Client: The target is a DinB superfamily protein from Bacteroidota, possibly a single domain of it: METDDIEVLKYPIGHFEWPEEIFQHVLEGWINDIRHLPTLLEIAVQNLDEAQLLTPYRPGGWNVAQVVHHVADSHINAYTRFKLALTEDNPTIKPYEEGAWAELPDTKQTAINVSNTLLHALHKRWTVLMDNLSPEQWERTFIHPASKKTFKLKEIAGNYAWHGRHHLMHIIRLKERMGW

The starting design is a 64-residue minibinder: MTAREKLKAKLTERYDEIAKKYGPLMGVIVLLFQLFRANGQSLTDEQVEILKEINEEVRRKARR

The predicted pose of the binder on its target:
């Protein structure tokens, strides 16, 4: 393993940088990243055997199966928050304990193809929604209670475009290091 | 040739080079990795579509 820093393994594409200004072509690129993530993730995990799926993407990190299921869990929450922000006035969303969710039985006992299928369906509806939002709708917000920060939907689109790539690269870089 | 056809020919040639070193299945993964680096960690619709086409052909041959 040529990585000398756990930070590089944990953040293979760095942290998401929250932009001060979001140009339309940047937003369209983020929507495109979200649109294609389920396909790319499915390709990245095709033909992994049980031992490979149970391999942590880094020391102390989730295994590959947990990463896949986490992406599904995370994006279910994101999609729901989009719809809440579009239908309510600056709602406070409910955070979730992603580490605890990753240890639940459906994460540990479910084949990853179930979450791949879920992601395909979820991202189809999510990107149909995104493709049809007006500029005013993209400015709608929700509040995250832990940070007390207000987030615009267009900022959230960027964060989840990054989030998908972030976890995709966890798997891709693991496969590269292991020669899989 | 159209721009899409030129891109597909280029990516297929790149895939073939990669697959000689890494094998057909891993070759798709390495191509995906290289495209991310070239694109600043994003892919275009055409790149994704072509990657899907390459992967489908590779998986079809693997089932033989």

Where does it sit?

Consultant: On a mostly helical surface. The binder's second helix lies against target L40, I43 and A44 and the stretch from L168 to W180. The following loop reaches target I13, N32, D33 and R165, and the third helix runs along target H36, T39, I43 and Q46. All structures and binding effects here are computed predictions, not experimental findings.

Client: The first trial is L25F, in the binder's second helix, where leucine only grazes target N47. Say whether it raises binding.

Consultant: It doesn't; predicted binding is flat. The phenylalanine rests against N47, and binder R59 gains a hydrogen bond to target Q46. A ring against a polar side chain probably buries little useful surface. L25 stays.

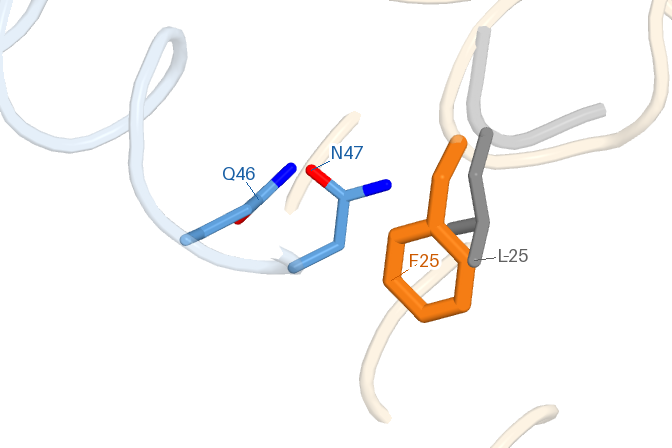
L25F near target Q46 and N47, with the old side chain gray, the new one orange and target residues blue. Throughout, dashed lines are the polar contacts of just the one model drawn; the text follows the consensus of the predictions, so the two can differ.

Client: Binder I29, in the same helix, touches target I43, A44 and K175. Does I29L make it bind better?

Consultant: No, modelled binding stays about the same. Leucine meets the same partners, so the two similar hydrophobic residues seem interchangeable here. Elsewhere, binder Q41 loses its backbone hydrogen bond to target R165. I29 is kept.

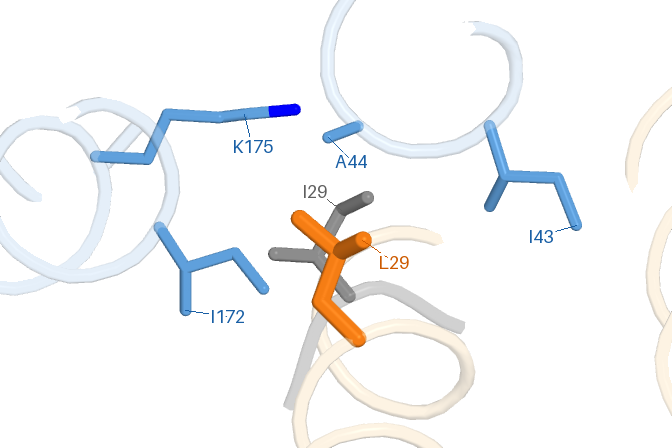
I29L with target I43, A44, I172 and K175.

Client: In the binder's loop, L43 has a backbone hydrogen bond to target N32. Where does L43T stand relative to the best design so far?

Consultant: Behind it in predicted binding. The variant has no reliable pose, so its contacts are unknown. Threonine is polar and branches close to the backbone, and either feature might unsettle the loop. Leucine stays.

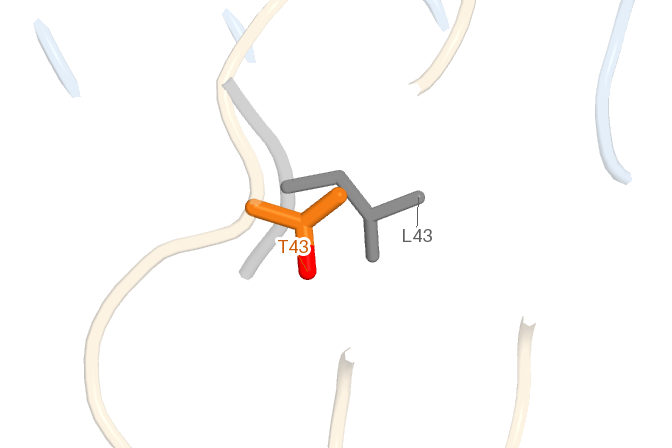
L43T laid onto the earlier design's pose, with no target residue near enough to draw.

Client: Binder R37, in the second helix, sits near target R173, another positive charge. Any binding penalty from R37N?

Consultant: None predicted, and no bonus either. Asparagine removes the like-charge pairing but finds no lasting contact, and binder Q41 loses its backbone bond to target R165. The repulsion probably costs little, and R37 remains.

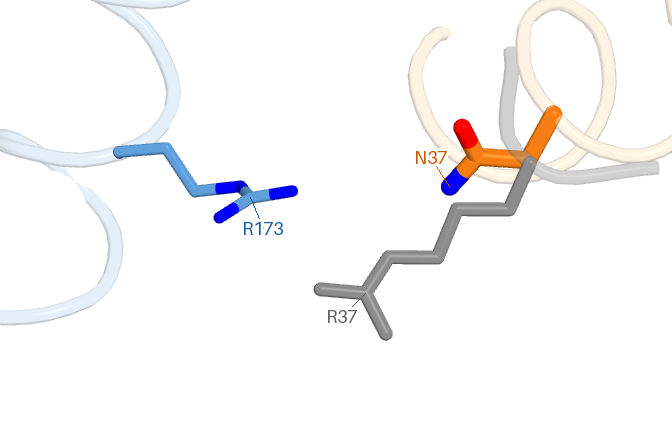
R37N beside target R173.

Client: Back to binder L43 and its backbone bond to target N32. In what direction, if any, does L43A move binding?

Consultant: No direction; computed binding stays put, and leucine is retained. Alanine keeps that bond while nearby contacts shuffle: target R165, for instance, makes a backbone hydrogen bond with binder F36 instead of Q41. Since a small nonpolar residue serves here, lost bulk alone is unlikely to explain the threonine result.

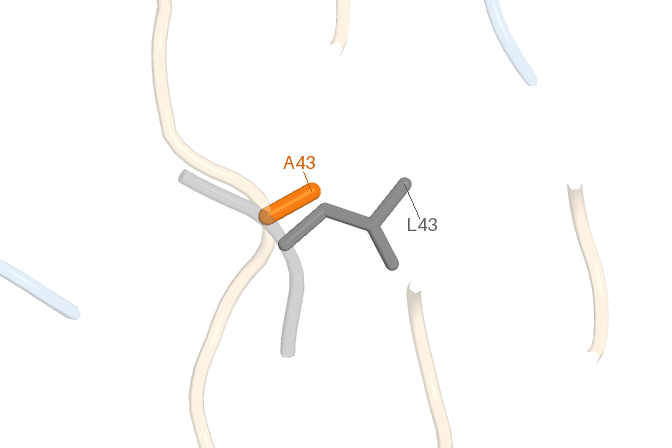
L43A, with no target residue close enough to show.

Client: Binder Q41, also in the loop, touches target I13 and has that backbone bond to R165. Say whether Q41Y raises binding.

Consultant: It does, by a large predicted margin, and this becomes the best design so far. Tyrosine lies against both I13 and M169 of the target, although the R165 bond goes and binder L32 leaves target L40. The ring probably covers this hydrophobic patch better than a flexible, polar glutamine can.

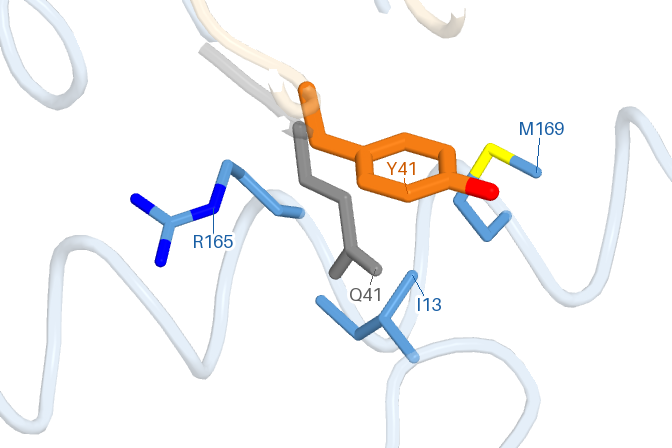
Q41Y with target I13, R165 and M169.

Client: Binder V48, in the third helix, rests on target H36. With Y41 in place, does V48Q improve binding?

Consultant: No, it is predicted to bind far worse. The binder adopts a different pose, in which the glutamine only brushes target E176. A longer, polar side chain may not fit where the compact valine meets the target helix. V48 stays.

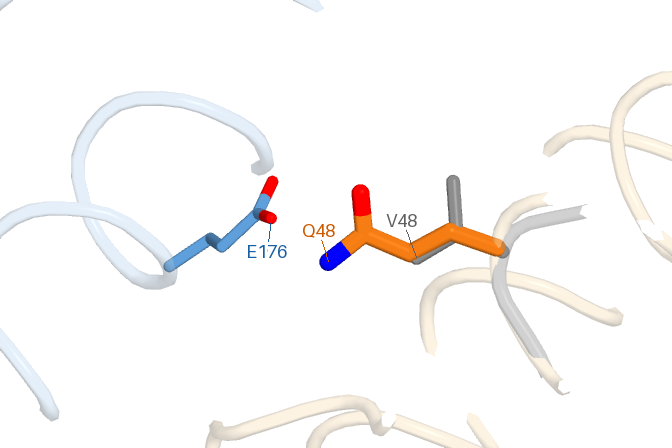
V48Q near target E176, with the old binder laid onto the new pose.

Client: Binder Y41 covers target I13 and M169. Where does Y41F stand against the best design so far?

Consultant: Level with it in modelled binding. Phenylalanine keeps both contacts, and the backbone bond to target R165 returns. That suggests the ring matters more than the hydroxyl in this design. Tyrosine is carried forward.

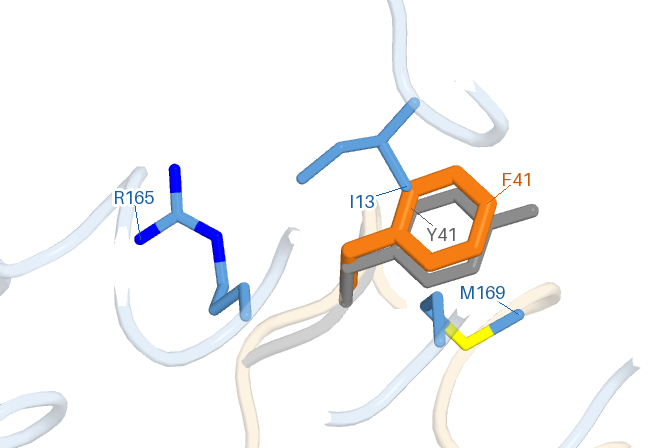
Y41F with target I13, R165 and M169.

Client: Binder L43 now touches target L40 as well as bonding to N32. Any penalty from L43H?

Consultant: Yes, a large predicted penalty. No dependable pose emerges, so there are no contacts to explain it. Plausibly a rigid, polar ring is a poor neighbour for the target's leucine. The substitution is dropped.

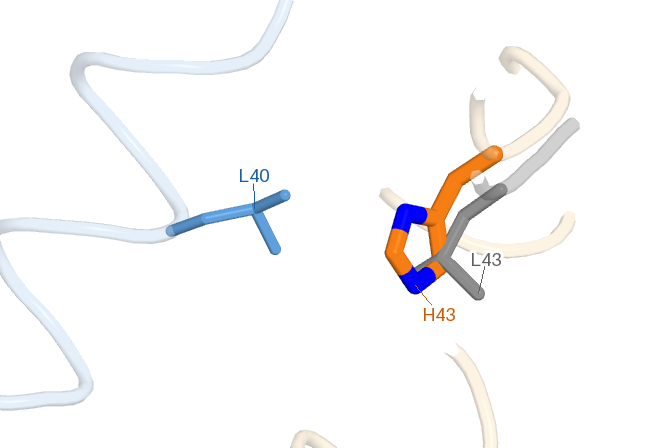
L43H beside target L40.

Client: Binder F33, in the second helix, lies against target M169, I172, R173 and E176. Which way, if any, does F33D move binding?

Consultant: Sharply upward in the prediction, making Q41Y+F33D the best design so far. The aspartate gives up M169, still touches I172 and E176, and forms a salt bridge with R173. Binder M26 gains target G179 and binder F36 gains target I172, while binder I29 loses target I43. Charge pairing may help despite the nearby negative E176, but so may the repacking, and this trial cannot separate them.

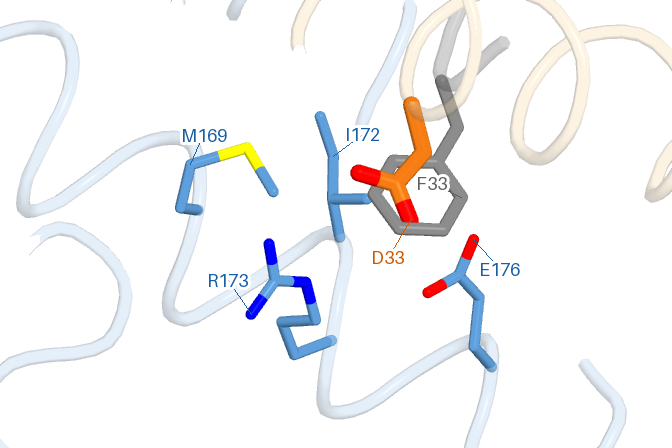
F33D with target M169, I172, R173 and E176.

Client: Binder R37 is still close to the like charge of target R173. Say whether R37K raises binding.

Consultant: It doesn't; computed binding is flat, so R37 stays. Lysine leaves a positive charge near R173, and binder D33 loses its salt bridge. Losing it at no clear cost suggests that the bridge alone does not explain the gain from F33D.

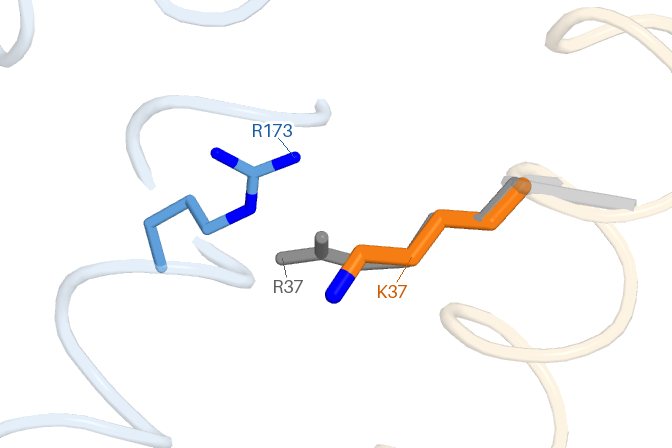
R37K beside target R173.

Client: Binder D45, in the third helix, hydrogen-bonds to target N32 and H36. Does D45S bind any better?

Consultant: No, expected binding is about the same. Serine bonds to both residues too, so the position seems to need a hydrogen-bonding group more than a negative charge. D45 is kept.

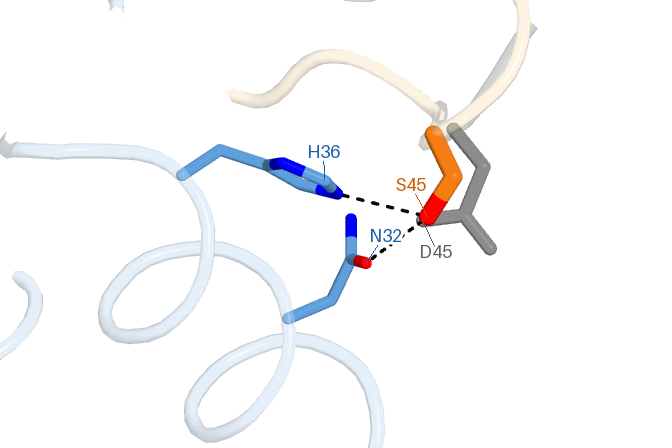
D45S with target N32 and H36.

Client: In the current design, binder Y41 covers target I13 and M169, has the backbone bond to R165 and hydrogen-bonds to R173. Where does Y41G stand?

Consultant: Behind the best design so far in predicted binding. Glycine retains only the backbone bond. Binder I29 regains target I43, but binder M26 and F36 lose target G179 and I172, respectively. Uncovering the hydrophobic patch is the likely cost, perhaps along with a looser loop. Y41 stays.

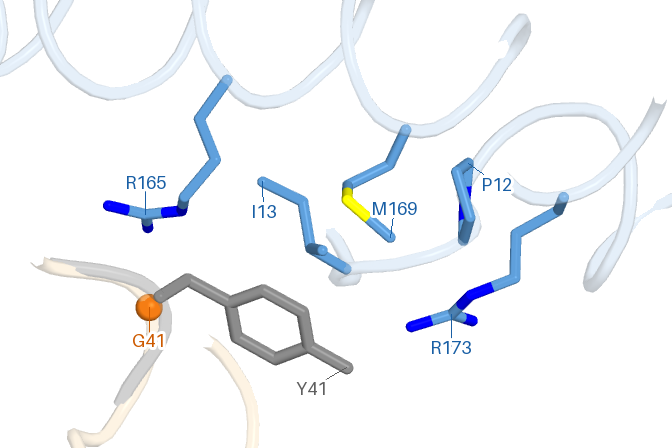
Y41G with target P12, I13, R165, M169 and R173.

Client: Any penalty from L43S, replacing the binder leucine that touches target L40 and bonds to N32?

Consultant: Yes, a large one in the model, so leucine stays. Serine only skims target D33, H36 and L40, and the N32 bond is gone. Binder F36 also loses target I172, and binder K52 loses target T39. Together with threonine and histidine, this points to polarity as the problem, though the tolerated alanine belongs to a trial on the starting design.

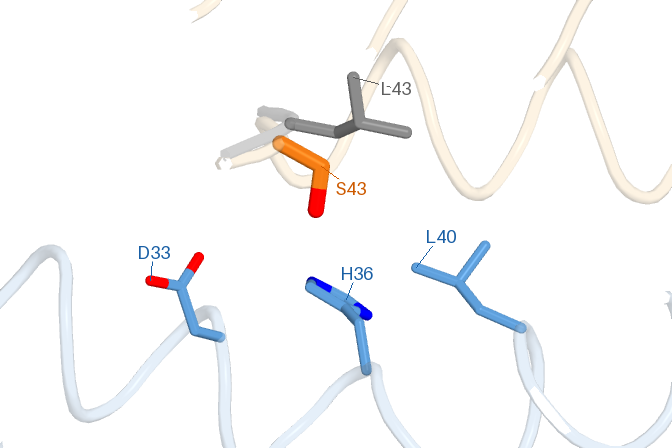
L43S with target D33, H36 and L40.

Client: Binder K61, late in the third helix, has no persistent contact with the target. In what direction, if any, does K61R move binding?

Consultant: None; predicted binding stays put. Arginine finds no stable partner either, as might be expected from exchanging positive residues away from the interface. K61 remains.

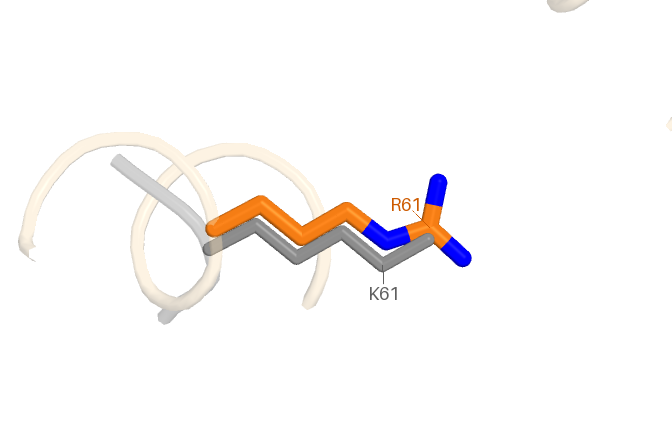
K61R, with no target residue within drawing range.

Client: Y41A replaces the binder tyrosine that contacts target I13, M169, R165 and R173. Say whether it raises binding.

Consultant: It doesn't; it lowers predicted binding. Of those contacts, only the backbone bond to R165 survives. Binder I29 loses target A44, while binder R59 gains a hydrogen bond to target Q46. Alanine is less flexible than glycine yet also falls behind, which implicates the missing ring more than loop mobility. Tyrosine is retained.

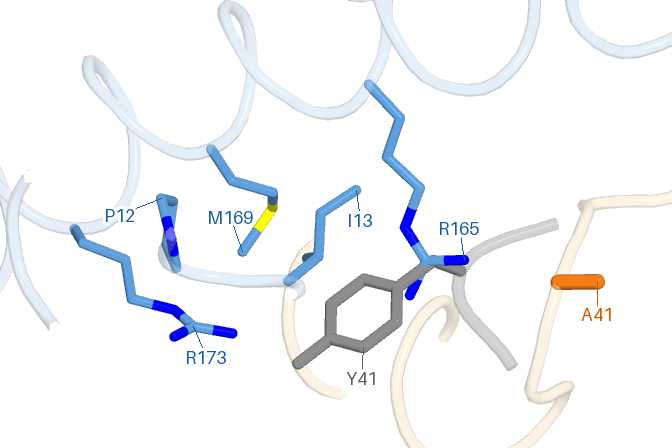
Y41A with target P12, I13, R165, M169 and R173.

Client: Binder L32, in the second helix, sits against target I172. Does L32D make it bind better?

Consultant: No, computed binding is far worse, and L32 stays. Without a trustworthy pose the reason is uncertain, but a carboxylate beside target I172 and L40 would probably shed water with no charge to pair with. The aspartate at neighbouring binder position 33, by contrast, can reach target R173.

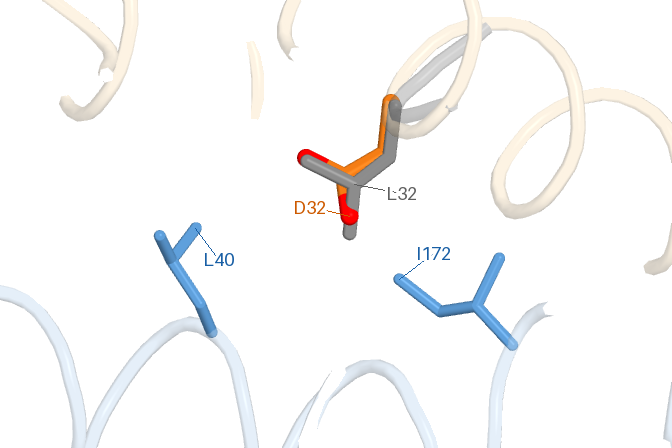
L32D laid onto the earlier design's pose, with target L40 and I172.

Client: Binder N55, in the third helix, touches target I43 and hydrogen-bonds to Q46. Where does N55T stand relative to the best design so far?

Consultant: Level with it, as modelled. Threonine keeps I43 but not the hydrogen bond. Binder R59 also leaves target Q46, while binder V48 gains target T39. The Q46 contacts may contribute little, or the new packing may offset their loss. N55 is kept.

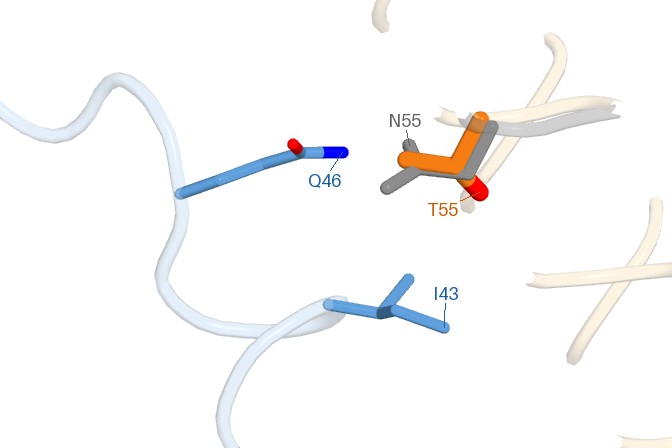
N55T with target I43 and Q46.

Client: Which design is best overall?

Consultant: Q41Y+F33D, which is predicted to bind far better than the start and has a confidently modelled interface. Its sequence is: MTAREKLKAKLTERYDEIAKKYGPLMGVIVLLDQLFRANGYSLTDEQVEILKEINEEVRRKARR

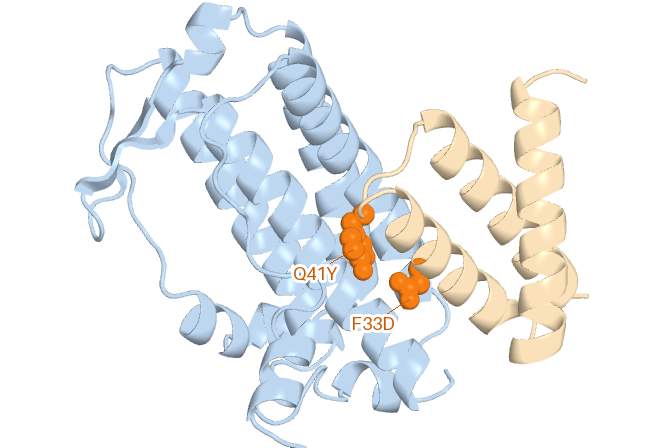
The final complex, with the target pale blue, the binder pale orange and the Q41Y+F33D side chains as orange spheres.

Client: What does this target want from a binder?

Consultant: The predictions favor an aromatic ring at binder position 41, tyrosine or phenylalanine, over target I13 and M169. At binder position 33, beside target R173, they favor aspartate over phenylalanine, though the salt bridge seems not to be the whole reason. They also favor nonpolar binder residues at position 32 against target I172, position 43 against target L40, and position 48 against target H36 and L40.

Binder M26, F36 and L51 add hydrophobic contacts, but no trial tests them. Binder position 29 accepts isoleucine or leucine, and position 45 makes its hydrogen bonds with aspartate or serine. The substitutions tried at binder positions 25, 37, 55 and 61 make little predicted difference.

What the predictions disfavor in the binder is shrinking position 41 to alanine or glycine, placing a polar residue at 43, putting aspartate at 32, or replacing the compact valine at 48 with glutamine.